Q: The target is a fibronectin type-III domain-containing protein from Saprolegniaceae.

Target sequence: MAVAPPRCVGRTEVSIDMEIDEFSNEVSYVFQYKQPHEKWDDAVAVVAPQPRAILDDLNPTCTYHIRVQATTKATGAVAYSEAVAVDTEVPGCTPSPTCTIL

Starting minibinder: GQESREAKRLILRIMEILLKFLRDPGGYSTQETLEEIEEIAKEIVEVVAGNARKFLKARKILGHVQWNRENPSPHIEANFEFLYRKLMILYAMQ

Predicted structure:
């Protein structure tokens, strides 16, 4: 089973808003996130019962590596998406997909 | 318990280091400050490892310290103020 990488649809200093493409009710999804220097074994897991989830309580001015763990409900088969890298905002920057100051 | 008291003591040690830095940032080395904080944060992670919520919060604090050590930031004072607030929350959880 191939799992598309998740998409960042918003961010702040302390949160990242993520979306899963081609969401299926036959699959259980969990976001995993970590900072680059951390191991995936230590990544934080956030269950995604809907195609969209907010990863919150994040460190500002940091890069996070984010991926999706997908488990087929019928078989228990597990697959992981490729990871994406998303930066939290610096203090004072308005969050947006493009983060336009002017 | 004993683990709670130990965690409080370690958290207060980091908070004191941060306050000293923030009061006189030109008087302290950023890298030396981060190195000292990192070692204490590692101890906190070990002390609170038996509680999932505390463990997660402590690891995020450690991750922030490690990130700032490896990625020097022009926003270090703001990052230290953020870290101080997270430590207050972890302290209150004890």
């Amino acid at each position: 089973m191939a799992v598309a990488p998740p998409r960042c649809v918003g961010r702040t200093e302390v949160s990242i808003d993520m979306e899963i493409d081609e969401f299926s009710n036959e699959v259980s999804y969990v976001f995993q996130y970590k900072q680059p220097h951390e191991k995936w074994d230590d990544a934080v897991a956030v269950v995604a019962p809907q195609p969209r989830a907010i990863l919150d309580d994040l460190n500002p001015t940091c890069t996070y590596h984010i991926r999706v763990q997908a488990t087929t409900k019928a078989t228990g088969a597990v697959a992981y998406s490729e990871a994406v890298a998303v930066d939290t905002e610096v203090p004072g920057c308005t969050p947006s997909p493009t983060c336009t100051i002017l | 318990g004993q683990e709670s008291r130990e965690a409080k003591r370690l958290i207060l040690r980091i908070m004191e280091i941060l306050l000293k830095f923030l009061r006189d940032p030109g008087g302290y080395s950023t890298q030396e400050t981060l190195e000292e904080i990192e070692e204490i944060a590692k101890e906190i992670v070990e002390v609170v490892a038996g509680n999932a919520r505390k463990f997660l919060k402590a690891r995020k604090i450690l991750g922030h310290v490690q990130w700032n050590r490896e990625n020097p930031s022009p926003h270090i004072e703001a990052n230290f103020e953020f870290l101080y607030r997270k430590l207050m929350i972890l302290y209150a959880m004890q």

A: Every structure and binding effect here, however plausible, is computed rather than measured.

Q: What does the binder mutation K86R do?

A: It scores above the starting design and is kept. On helix 4, lysine forms only a salt bridge with target D57. Arginine keeps it and adds hydrogen bonds to N59 and the backbone of D57 and L58, probably because its broad tip offers more donors to this loop.

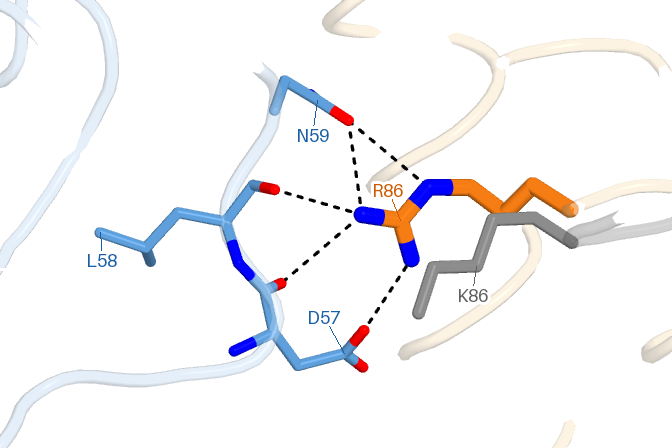
K86R beside target D57, L58 and N59, with the old side chain gray, the new one orange and target residues blue. Each close-up shows one of several predicted models, with close polar atoms joined by dashes; the text follows the consensus of the predictions, so the two can differ.

Q: What about N79K, also on helix 4?

A: It scores far below the best design so far. Asparagine hydrogen-bonds to target T61, whereas the lysine variant has no reliable predicted placement. A long, charged side chain may not suit this short polar contact.

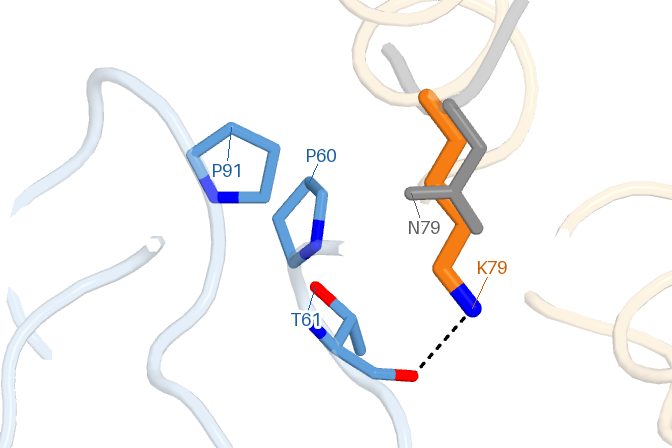
N79K with target P60, T61 and P91.

Q: And K60N with Q66F, on helix 3?

A: The pair scores below the best design so far. N60 retains the backbone contacts but loses lysine's hydrogen bond to target Y33 and salt bridge with D57. F66 still touches target H37, without glutamine's hydrogen bond. Either loss could matter.

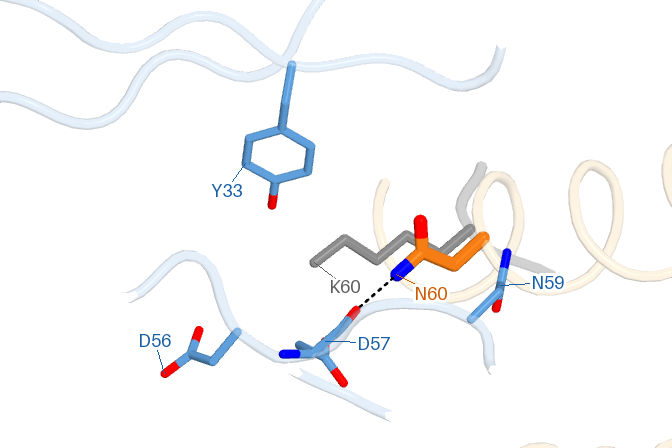
K60N with target Y33, D56, D57 and N59.

Q: How does Q66Y fare alone?

A: It also scores below. Tyrosine rests against target H37 but does not reproduce the hydrogen bond. As in the previous trial, binder R86 also loses its bond to the backbone of target D57. A new contact between binder N79 and target P91 apparently cannot compensate.

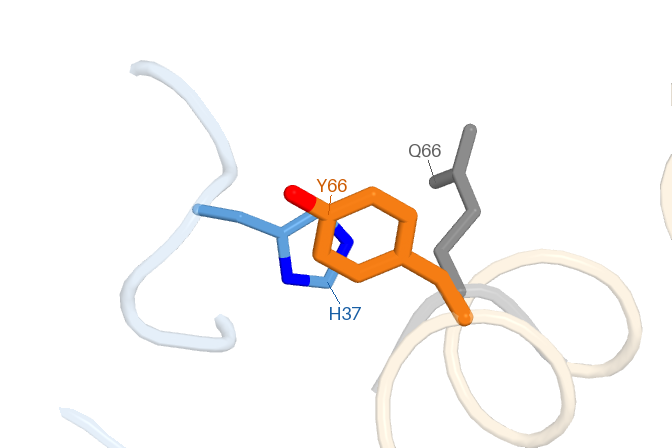
Q66Y with target H37.

Q: What happens with N79D and F82L?

A: Together they score far below, and the binding arrangement becomes uncertain. Aspartate lacks the amide donor that may serve target T61, while leucine offers less surface than the ring lying against target V14 and P60. Their effects cannot be separated.

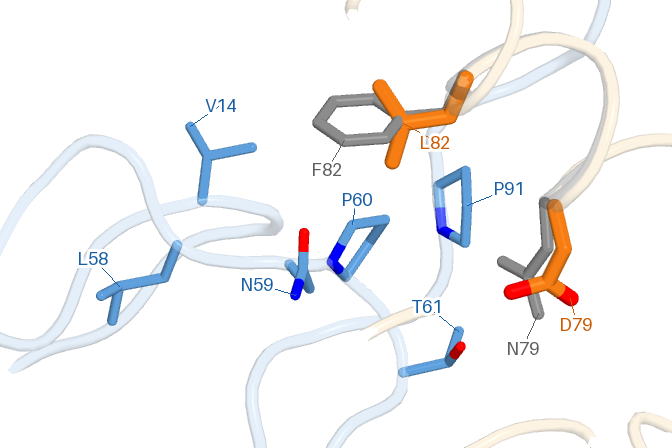
F82L and N79D, laid onto the earlier design's pose, with target V14, L58, N59, P60, T61 and P91.

Q: What of R59Y with E81S?

A: This variant scores far below the best design so far. On helix 3, R59 lies against target D42, while tyrosine shifts to E38. Position 81 makes no lasting target contact either way. Removing a positive charge near acidic residues may hurt, though neither mutation is tested alone.

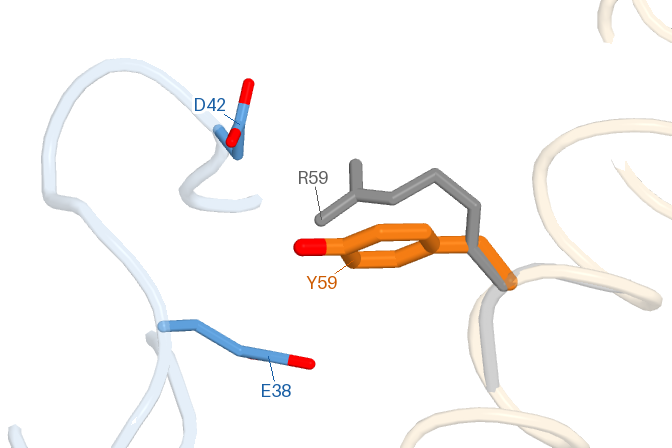
R59Y with target E38 and D42.

Q: How does R86S compare?

A: It scores far below, with no dependable model of the complex. Serine is uncharged and presumably too short to replace arginine's bonds to target D57, L58 and N59.

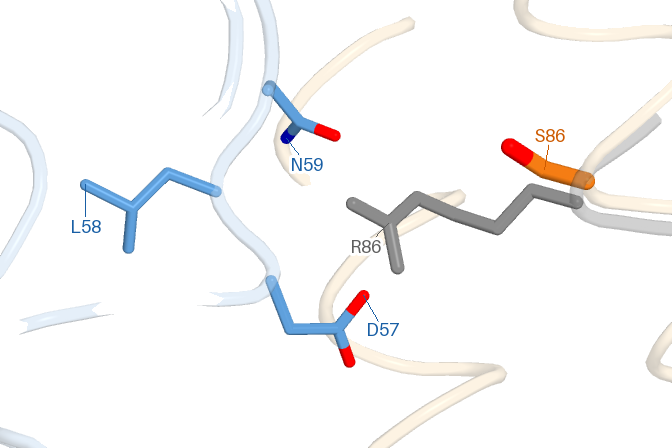
R86S with target D57, L58 and N59.

Q: And H75F, in the binder's loop?

A: It scores about level and is not kept. Both rings lean on target V90, suggesting that this contact does not need histidine's polarity.

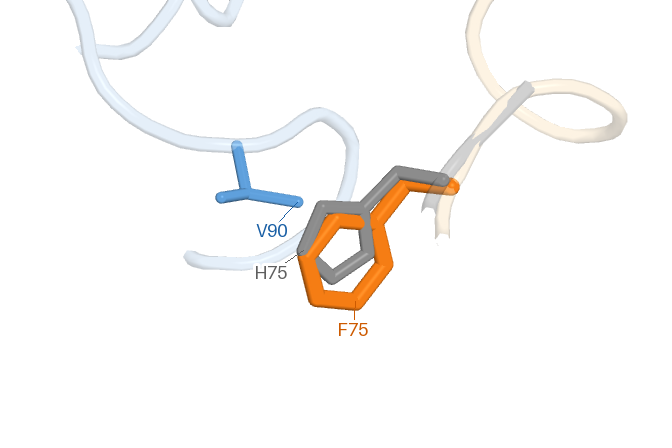
H75F with target V90.

Q: What does W67Y do on helix 3?

A: It scores above and becomes the best design so far. Both rings fit against target P36, C62 and T63. Tryptophan hydrogen-bonds to the T61 backbone, whereas tyrosine bonds to both the backbone and side chain of T63, which may suit its hydroxyl well. The backbone of binder G63 also gains a bond to target Q35.

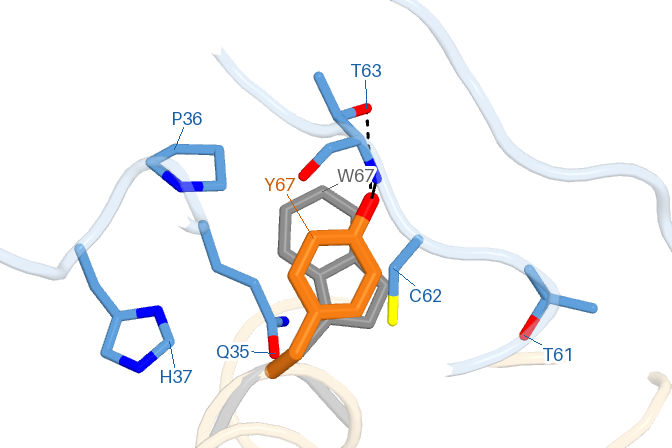
W67Y with target Q35, P36, H37, T61, C62 and T63.

Q: What about K57E with H75K?

A: The result scores far below the best design so far, with no trustworthy placement. On helix 3, K57 forms a salt bridge with target D57, which glutamate would probably repel. H75K also removes the ring beside target V90, so either could be responsible.

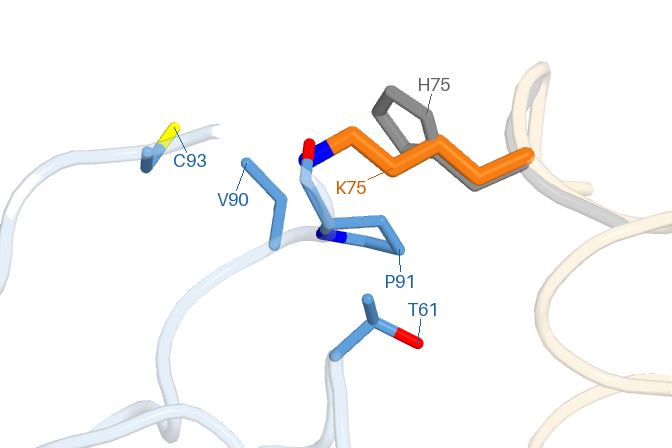
H75K, laid onto the earlier design's pose, with target T61, V90, P91 and C93.

Q: How does Q66M do?

A: Methionine scores below glutamine. It touches target H37 without a hydrogen bond, and binder G63 loses its bond to target Q35. Every replacement at 66 so far drops the H37 bond, suggesting that contact alone is insufficient.

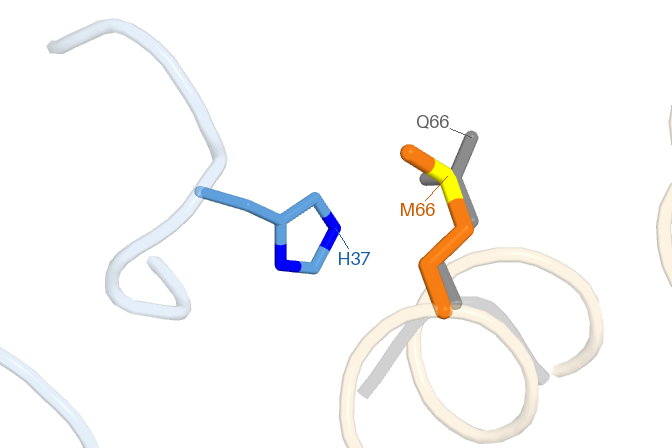
Q66M with target H37.

Q: And Y67S with R86T?

A: The combination scores far below. S67 only grazes target Q35, T61 and C62, giving up tyrosine's packing and T63 bonds. T86 loses arginine's whole network around target D57. Both side chains look too short, and new contacts from binder R59 and K60 do not appear to compensate.

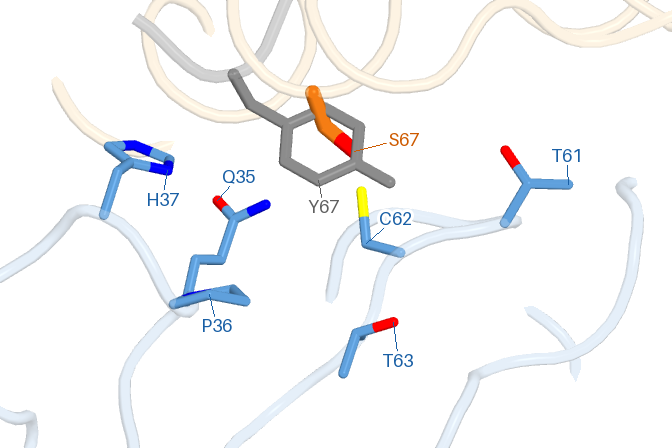
Y67S with target Q35, P36, H37, T61, C62 and T63.

Q: What do L22S and F55K do?

A: They score above the best design so far, and both are carried forward. Neither position, on helices 1 and 3 respectively, holds a steady target contact before or after, and binder G63 loses its bond to target Q35. The contacts do not explain the gain.

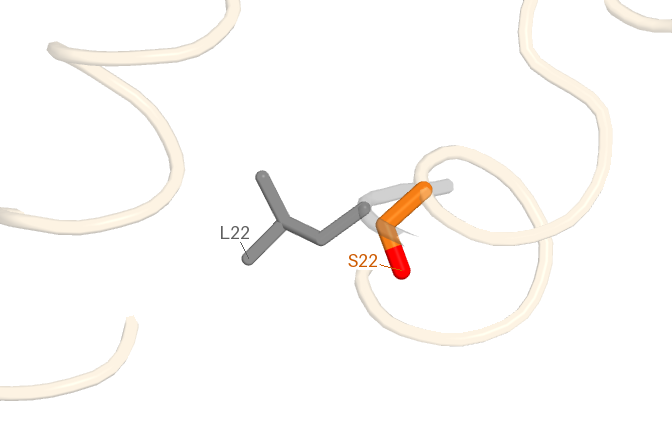
L22S, with no target residue close enough to be drawn.

Q: What about V45I with H64W?

A: This pair scores far below. On helix 3, H64 sits against target N59 and P60. Tryptophan adds C62 and a backbone hydrogen bond to Q35, but binder A78 loses target P91. The bulky ring may disturb the fit, or I45, on helix 2 with no steady target contact, may disturb the binder itself.

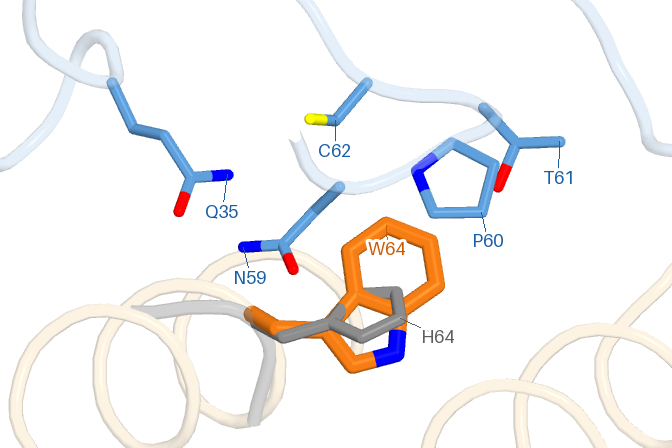
H64W with target Q35, N59, P60, T61 and C62.

Q: How do K57F and H64Y fare?

A: They score far below the best design so far. Y64 keeps histidine's contacts and adds target C62 and a hydrogen bond to the P60 backbone, but F57 merely brushes target D57. The lost salt bridge is a plausible cause, though tyrosine may contribute.

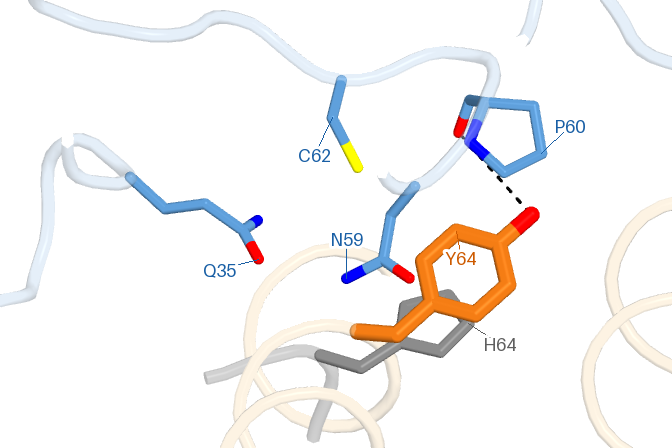
H64Y with target Q35, N59, P60 and C62.

Q: And R59D with S73P?

A: That design scores far below, and its position on the target is uncertain. R59 now forms a salt bridge with target D42, so aspartate would bring like charges together. S73 has no steady target contact, but proline could reshape its loop.

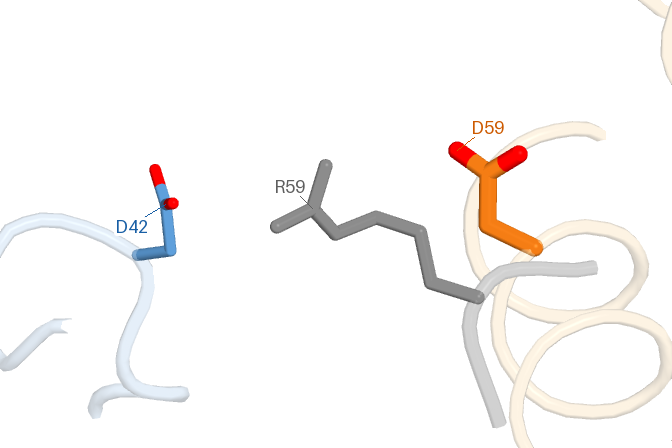
R59D with target D42.

Q: What happens with H64F and Y91R?

A: The pair scores above the best design so far and is kept. F64 retains target N59 and P60 and extends to C62, plausibly a good nonpolar fit. Binder position 91, on helix 4, has no steady target contact with either residue. Tryptophan and tyrosine at 64 also reach C62, each with a different accompanying mutation, so the gain cannot be assigned to phenylalanine alone.

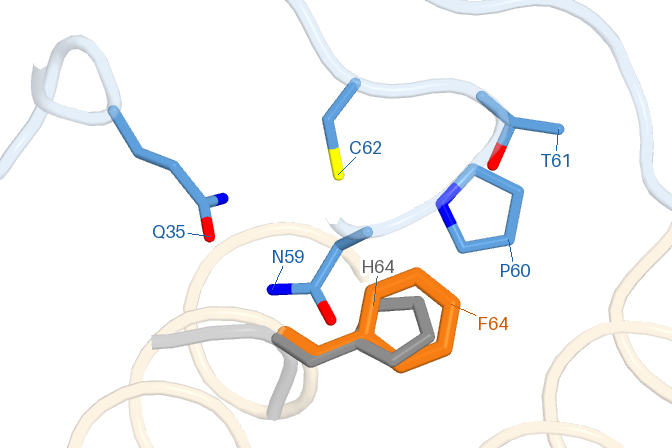
H64F with target Q35, N59, P60, T61 and C62.

Q: Which design is best overall?

A: That last one, which carries L22S, F55K, H64F, W67Y, K86R and Y91R. It scores far above the start and has a confidently predicted interface.

Final sequence: GQESREAKRLILRIMEILLKFSRDPGGYSTQETLEEIEEIAKEIVEVVAGNARKKLKARKILGFVQYNRENPSPHIEANFEFLYRRLMILRAMQ

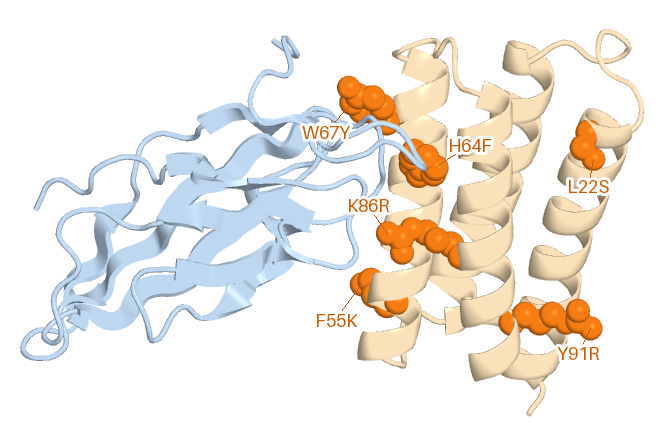
The final complex, with the target pale blue, the binder pale orange and side chains that differ from the start as orange spheres.

Q: What does this target want from a binder?

A: The predictions favor positive side chains from helices 3 and 4 facing its acidic residues: K57, K60 and R86 around target D57, and R59 near target D42. At 86, arginine is preferred to lysine, probably for its extra hydrogen bonds.

They also favor aromatic rings against the target's proline-containing loops: F64 and F82 around P60, and Y67 between P36 and C62, bonding to T63. Binder Q66 and N79 supply amides for hydrogen bonds to target H37 and T61, while either histidine or phenylalanine at 75 suits target V90.

The predictions disfavor short side chains at 86, lysine at 79 and replacements at 66 that lose the H37 bond. With evidence only from paired mutations, they also argue against removing or reversing the positive charges at 57, 59 and 60, or shrinking the rings at 67 and 82.